The target was the (S)-ureidoglycine aminohydrolase cupin domain-containing protein from Alphaproteobacteria.

Target sequence: MTTIYSNVKDDAGRIKAAVAENGAQSYRRMVWEDQGNSDTAVKAAVWIAEPGVYPYPARALEETFVVMEGEADCRIGEGEKRRIGPGTIVVVPKGATAWLEVLTSFRKFAMVVPKP

Starting antibody Fv, with VH and VL each numbered sequentially: VH: EVQLQQSGPELVQPGASVKISCKTSGYTFTDLYIHWVKQSHGKSLEWIGGILAGTGSTSYKQSFKDKATLTVDKSSSTAYMELNSLTSEDSAVYYCATFQFRYWGQGTLVTVSA VL: DILLTQSPAILSVSPGERVSFSCRASQSIDNFLHWFQQRINGSPRLLIEYASTLESGIPSRFSGSGSGTDFTLTINSVESEDIADYYCQQVDELPWTFGSGTKLEIK

Computed backbone of the complex, before any changes:
Amino acid sequence: MTTIYSNVKDDAGRIKAAVAENGAQSYRRMVWEDQGNSDTAVKAAVWIAEPGVYPYPARALEETFVVMEGEADCRIGEGEKRRIGPGTIVVVPKGATAWLEVLTSFRKFAMVVPKP
Amino acid sequence: EVQLQQSGPELVQPGASVKISCKTSGYTFTDLYIHWVKQSHGKSLEWIGGILAGTGSTSYKQSFKDKATLTVDKSSSTAYMELNSLTSEDSAVYYCATFQFRYWGQGTLVTVSA
Amino acid sequence: DILLTQSPAILSVSPGERVSFSCRASQSIDNFLHWFQQRINGSPRLLIEYASTLESGIPSRFSGSGSGTDFTLTINSVESEDIADYYCQQVDELPWTFGSGTKLEIK
Repeated sequence: MTTIYSNVKDDAGRIKAAVAENGAQSYRRMVWEDQGNSDTAVKAAVWIAEPGVYPYPARALEETFVVMEGEADCRIGEGEKRRIGPGTIVVVPKGATAWLEVLTSFRKFAMVVPKP
Repeated sequence: EVQLQQSGPELVQPGASVKISCKTSGYTFTDLYIHWVKQSHGKSLEWIGGILAGTGSTSYKQSFKDKATLTVDKSSSTAYMELNSLTSEDSAVYYCATFQFRYWGQGTLVTVSA
Repeated sequence: DILLTQSPAILSVSPGERVSFSCRASQSIDNFLHWFQQRINGSPRLLIEYASTLESGIPSRFSGSGSGTDFTLTINSVESEDIADYYCQQVDELPWTFGSGTKLEIK
């Protein structure tokens, strides 16, 4: 593993990610992915999305993310719907569904750390 | 557990309209789209359109824009599809689905008599 | 609209055999392809999302591969419960479209 410097606003090398249910596009830019063991690989990525609804099935792994740009409504599992914006940190437990209604151009940094 | 329960079979005459219901449970109804899909006998699946239950916002395949109308009733967590001006080509099984097609209703058979 | 062409229309195999289903898209859709199973008198059931990701609760004998325009669903050892129609669906752009299906028969 080597030192990586990456700016959350850097879009070079982003690839298409989930398409929202209304047809809006999102993108993922990998910052880091541990290549040694996929079951225990740490992943870090920037997610960039146009306005739309992005539902996710029960998460296989815990995810922590911080919103860098834009606003969305967010529901984790059967929890309370919350407006999230720049500086908001969300921890999505393993096994919880996640739901985002992205309201403006949106950017988050996310990290997934597998736990034994 | 997410469940979608559709209304029962319909036998209708040409030129009539039919309204199919899709009652949901096991998730927050207003969060997700409800999609509708047509399957003619012996044929593939065809997406008709979707509705975001929380806002009523709709998206339709162009060929269904004048055929289908999607609505929701938030108080009963129920989505509806109305098909108008029925012809024999509308005879099919119609499905509702949610969560990006992960959960499906059991289907509703619509038969338009010749 | 993106056309999905499935071949063959019918696959007939013996229990325990490996079988592969083909789906070809009319334009590149990266990995934005899903696979569904539909048993007789049943609703479609999602098997594989994004070309290769197995849905929770689906047996590991199912796998998916491919990207761009050519995609494959594989059952590495067919079981009698796998008798069904199989459909691909593209999720790259609206309108969402499905392939024509492949029927799996067991001899």

All structures were computed rather than measured, and each outcome came from comparing how the predicted interfaces scored.

## Round 1: VH Asp31

VH Asp31→Thr, in CDR-H1, produced a large predicted loss. The aspartate had formed a salt bridge with target Arg75, made a backbone hydrogen bond to target Trp99, and rested against both. Threonine cannot supply that negative charge, a plausible cause, although the variant could not be placed reliably on the target. The starting design remained the parent sequence.

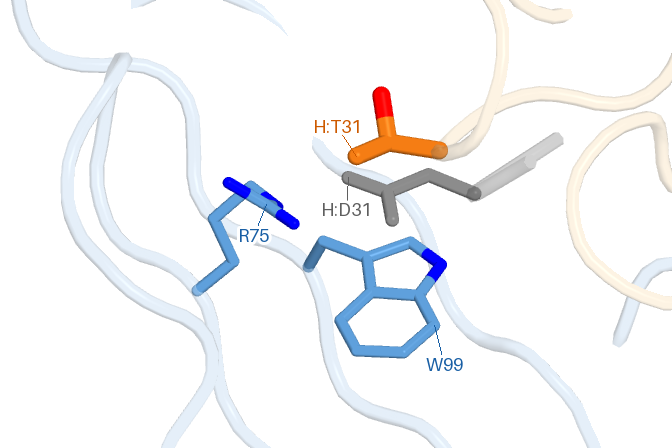
VH Asp31→Thr beside target Arg75 and Trp99, with the old side chain gray, the new one orange and target residues blue. In every panel, a dashed line is a polar contact in that particular model; some don't hold up in repeat predictions, and the text doesn't count them.

## Round 2: VH Tyr33

VH Tyr33→His, also in CDR-H1, was predicted to be neutral and was not adopted. Tyrosine had lain against target Glu21, Asn22 and Val53, with a backbone hydrogen bond to Glu21. Histidine kept only the packing against Glu21, suggesting that a smaller aromatic ring sufficed here.

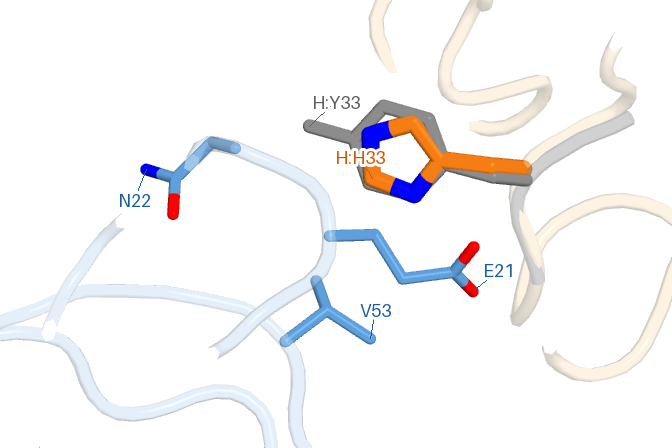
VH Tyr33→His with target Glu21, Asn22 and Val53.

## Round 3: VH Asp31

With VH Asp31→Ile, computed binding went down, and the parent sequence stood. Isoleucine preserved the packing and backbone hydrogen bond with target Trp99 but lost target Arg75. A new hydrogen bond from VH Thr28 to that arginine apparently could not replace the salt bridge.

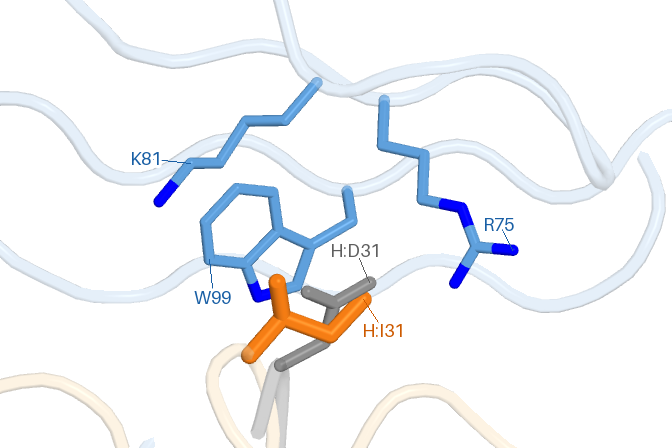
VH Asp31→Ile with target Arg75, Lys81 and Trp99.

## Round 4: VH Leu32 and VL Val91

The combination of VH Leu32→Trp and VL Val91→Leu was disfavored by the calculation and discarded. In CDR-H1, leucine had contacted target Pro55, whereas the bulkier tryptophan met target Trp99. The CDR-L3 residue only grazed target Val19 in either form. The antibody shifted, and VH Phe99 also lost target Pro55, but neither mutation could be blamed alone.

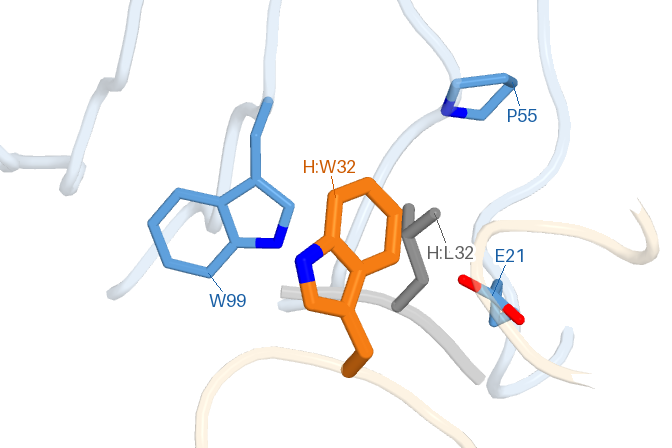
VH Leu32→Trp with target Glu21, Pro55 and Trp99.

## Round 5: VH Gln100

VH Gln100→Leu, in CDR-H3, gave a predicted gain and entered the parent sequence. Glutamine had packed against target Glu21 and Pro55; leucine stayed against Glu21 and added a backbone hydrogen bond to it. Further hydrogen bonds joined the VH Phe99 backbone to target Glu21, VH His35 to that residue's backbone, and VL Tyr50 to the backbone of target Val19. Since its side chain cannot form hydrogen bonds, leucine may have helped by seating the surrounding polar groups better.

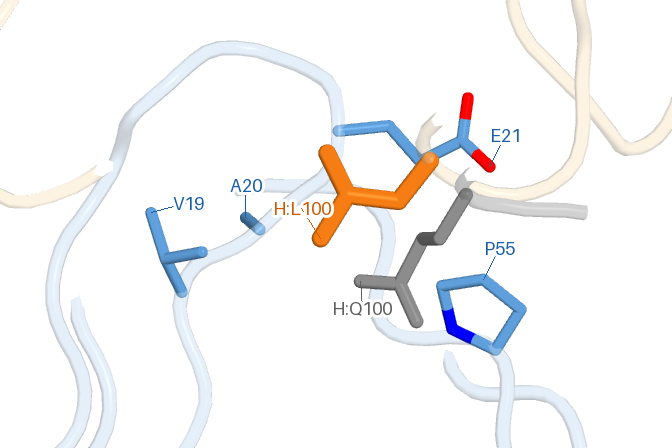
VH Gln100→Leu with target Val19, Ala20, Glu21 and Pro55.

## Round 6: VH Asp31

VH Asp31→Lys was far inferior by the score and was rejected. No dependable binding arrangement emerged. The mutation put a positive charge where aspartate had paired with target Arg75, so the salt bridge was presumably lost, perhaps with added repulsion.

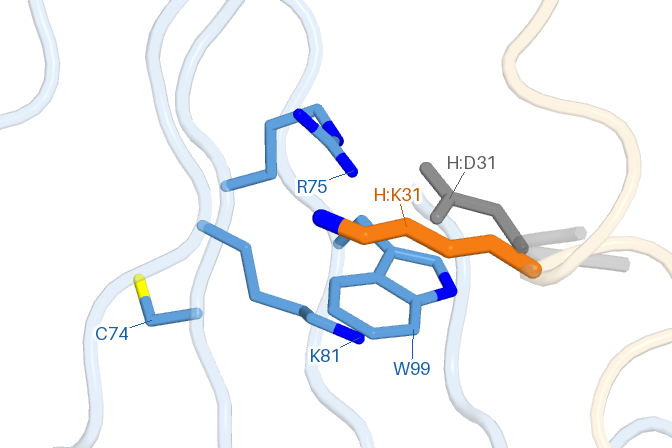
VH Asp31→Lys, overlaid on the earlier design's pose, with target Cys74, Arg75, Lys81 and Trp99.

## Round 7: VL Asp92

Computed binding fell sharply with VL Asp92→Gln, in CDR-L3, and aspartate was retained. Its salt bridge with target Lys16 gave way to glancing contacts with target Lys16 and Gly23. The hydrogen bonds from VH His35 to the target Glu21 backbone and from the VH Phe99 backbone to Glu21 also disappeared. This charge pair may therefore have helped position both chains.

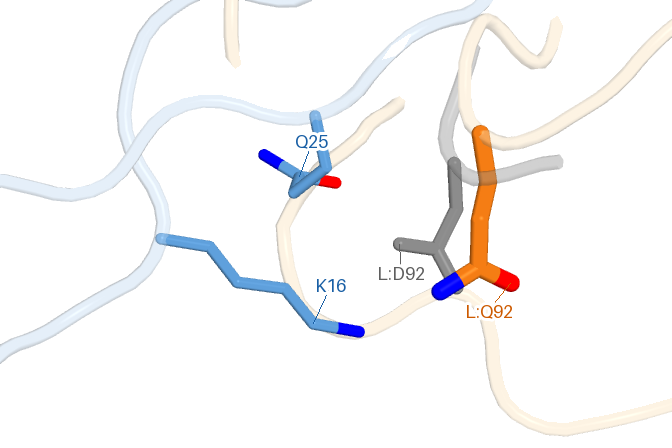
VL Asp92→Gln with target Lys16 and Gln25.

## Round 8: VH Leu32

VH Leu32→Asp was predicted to be strongly deleterious and was dropped. Leucine had offered a nonpolar surface to the ring of target Pro55, where a carboxylate would probably be costly to shield from water. The variant's placement was too uncertain to confirm this.

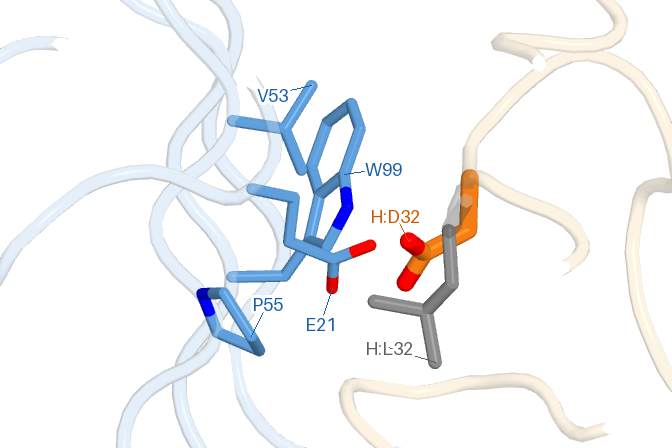
VH Leu32→Asp with target Glu21, Val53, Pro55 and Trp99.

## Round 9: VH Asp31

A large predicted loss followed VH Asp31→Ala, leaving the parent sequence unchanged. The complex could not be modelled with confidence. Alanine has no charge for target Arg75 and little surface for target Trp99, and the latter might explain why isoleucine had been less damaging, albeit in an earlier parent sequence.

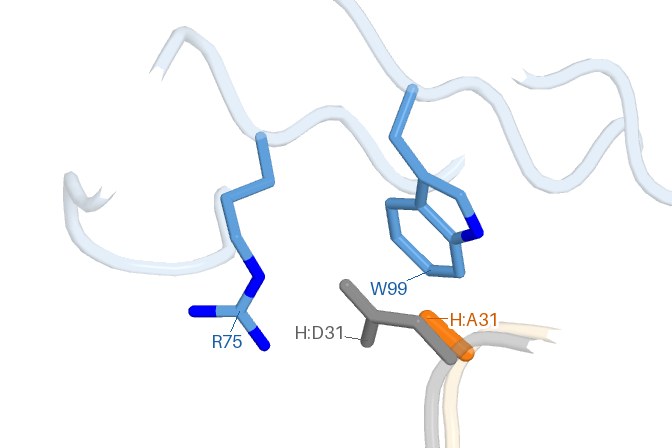
VH Asp31→Ala, overlaid on the earlier design's pose, with target Arg75 and Trp99.

## Round 10: VH Phe99

VH Phe99→Leu, in CDR-H3, was superior by the score and was carried forward. Phenylalanine had spanned target Pro55, Tyr56 and Pro57; leucine covered only Pro55 while keeping the backbone hydrogen bond to target Glu21. Elsewhere, VH Asp31 gained a salt bridge with target Lys81 and VH Thr28 a hydrogen bond to target Arg75, although some contacts were lost, including that of VH Leu32 with target Pro55. The smaller side chain may have let CDR-H1 settle against these basic residues.

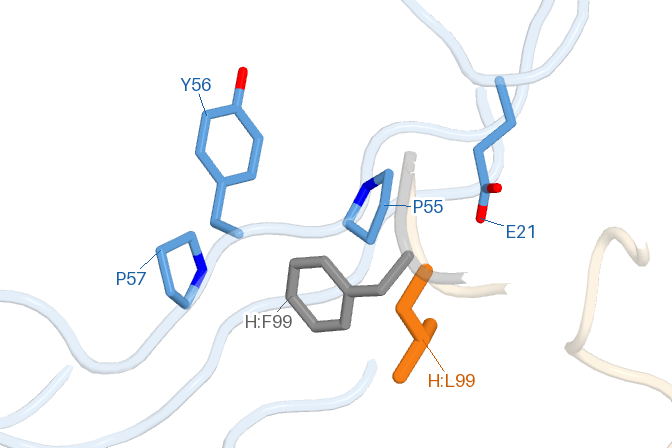
VH Phe99→Leu with target Glu21, Pro55, Tyr56 and Pro57.

## Round 11: VL Tyr50

The calculation disfavored VL Tyr50→Phe, in CDR-L2, so tyrosine stayed. It had formed a hydrogen bond to the backbone of target Val19, a strand residue that phenylalanine merely brushed. As the side chains differ only by a hydroxyl, that bond was the likely source of the difference.

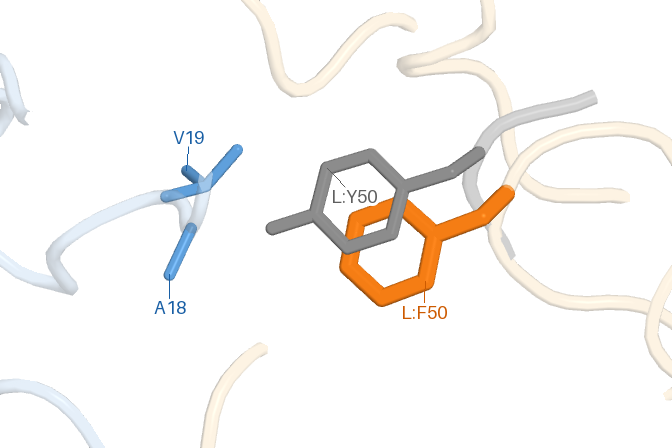
VL Tyr50→Phe with target Ala18 and Val19.

## Round 12: VH Leu100

VH Leu100→Arg sent computed binding steeply down and was not kept. Arginine retained the contacts with target Glu21, reached target Pro55, and exchanged packing against target Val19 for a hydrogen bond to its backbone. However, VH Thr28, Leu99 and Arg102 lost hydrogen bonds to target Arg75, Glu21 and Pro55, respectively. Together with the glutamine result, this suggested that the site suited a compact nonpolar side chain better than a long polar one.

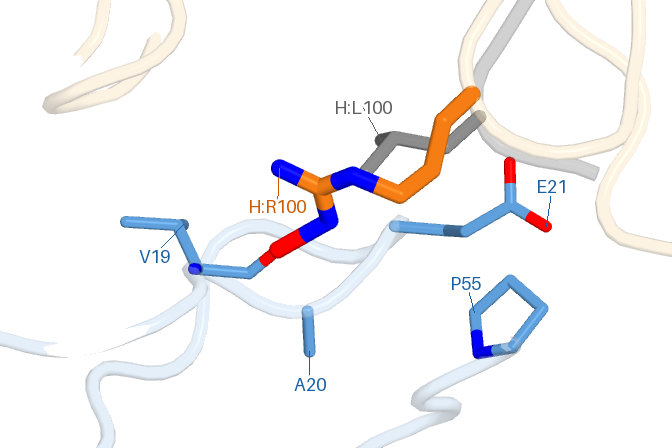
VH Leu100→Arg with target Val19, Ala20, Glu21 and Pro55.

## Round 13: VH Leu52 and VL Phe32

Introduced together, VH Leu52→Tyr and VL Phe32→Leu were predicted to be beneficial, and both joined the parent sequence. In CDR-H2, tyrosine maintained the contact with target Val53 and extended to target Glu101, adding packing and a hydrogen bond. In CDR-L1, leucine remained against target Lys16 but gave up target Ala17, while VL Tyr50 gained target Ala18. The new hydrogen bond was a plausible contributor, but neither mutation was tested alone.

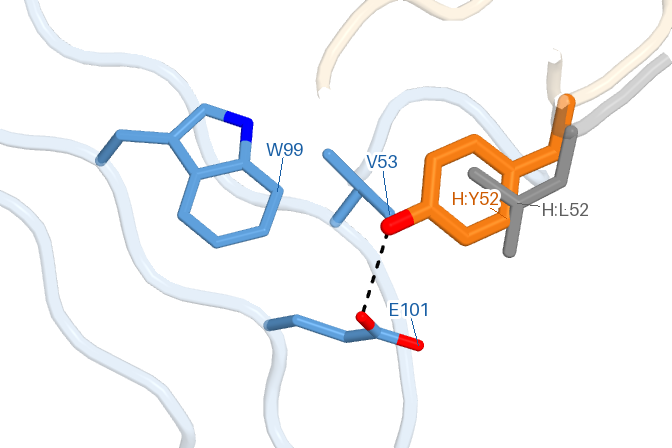
VH Leu52→Tyr with target Val53, Trp99 and Glu101.

## Round 14: VL Leu94

VL Leu94→Val, in CDR-L3, left computed binding essentially unchanged, and leucine was kept. The shorter valine withdrew from target Gly23, only skimming it and target Asn22. That packing thus appeared to contribute little.

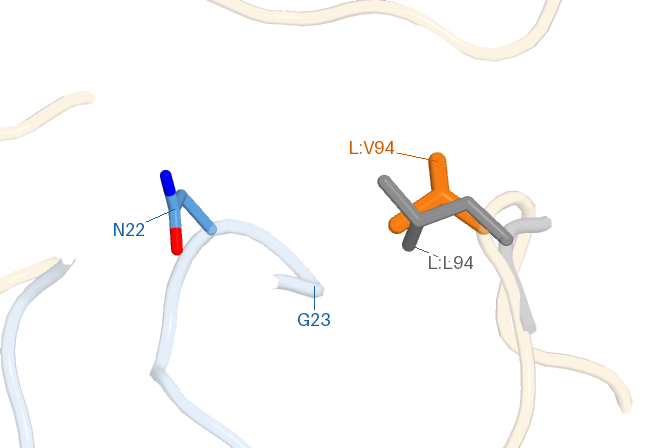
VL Leu94→Val with target Asn22 and Gly23.

## Round 15: VH Thr28 and VH Tyr33

The CDR-H1 pair VH Thr28→Leu and VH Tyr33→Arg was strongly disfavored by the calculation and set aside. Leucine packed against target Arg75, which threonine had scarcely reached, while the new arginine kept target Glu21 but lost target Asn22. Despite some new contacts, including a salt bridge from VL Asp30 to target Lys16, VH Asp31 lost its salt bridge with target Lys81. VH Tyr52 also lost its packing against target Val53 and hydrogen bond to target Glu101. These losses may have dominated, though the two mutations' effects could not be separated.

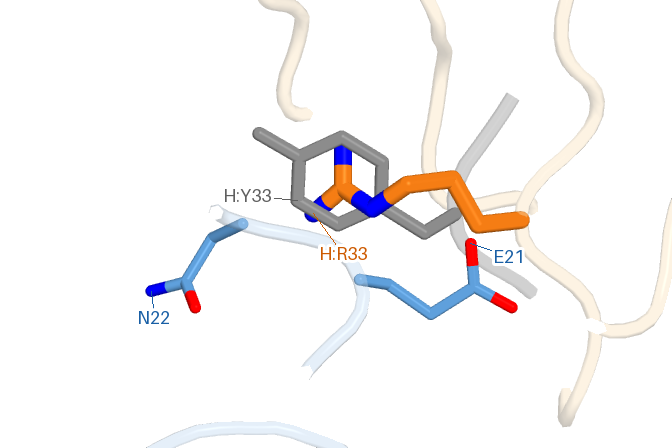
VH Tyr33→Arg with target Glu21 and Asn22.

## What the predictions favored

The best design came from round 13 and was far superior to the start by the score. It carried VH Leu52→Tyr, VH Phe99→Leu, VH Gln100→Leu and VL Phe32→Leu.

Final sequence: VH: EVQLQQSGPELVQPGASVKISCKTSGYTFTDLYIHWVKQSHGKSLEWIGGIYAGTGSTSYKQSFKDKATLTVDKSSSTAYMELNSLTSEDSAVYYCATLLFRYWGQGTLVTVSA VL: DILLTQSPAILSVSPGERVSFSCRASQSIDNLLHWFQQRINGSPRLLIEYASTLESGIPSRFSGSGSGTDFTLTINSVESEDIADYYCQQVDELPWTFGSGTKLEIK

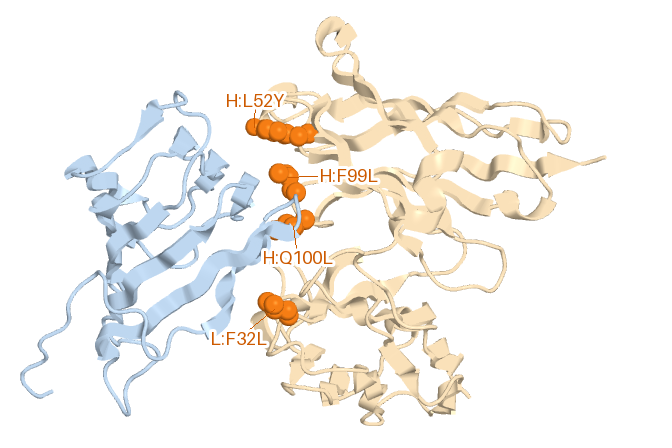
The final complex, with the target pale blue, the binder pale orange and side chains that differ from the start as orange spheres.

The predictions favored two acidic anchors: VH Asp31 facing target Arg75 and Lys81, and VL Asp92 facing target Lys16. In CDR-H3, they preferred leucine at VH positions 99 and 100, which together combined nonpolar packing around target Val19 and Pro55 with backbone hydrogen bonds to target Glu21. They also favored a tyrosine hydroxyl at VL position 50 for the backbone of target Val19. VH Tyr52, reaching target Glu101, was supported only in combination with VL Leu32. VH position 33 tolerated histidine, and VL position 94 tolerated valine.

The calculations argued against replacing either anchor's charge, placing aspartate at VH position 32, or placing arginine at VH position 100. Tryptophan at VH position 32 and arginine at VH position 33 were suspect, but were tested only alongside other mutations. Overall, predicted binding seemed to depend less on how much of the target one side chain touched than on whether it preserved the salt bridges and hydrogen bonds around it.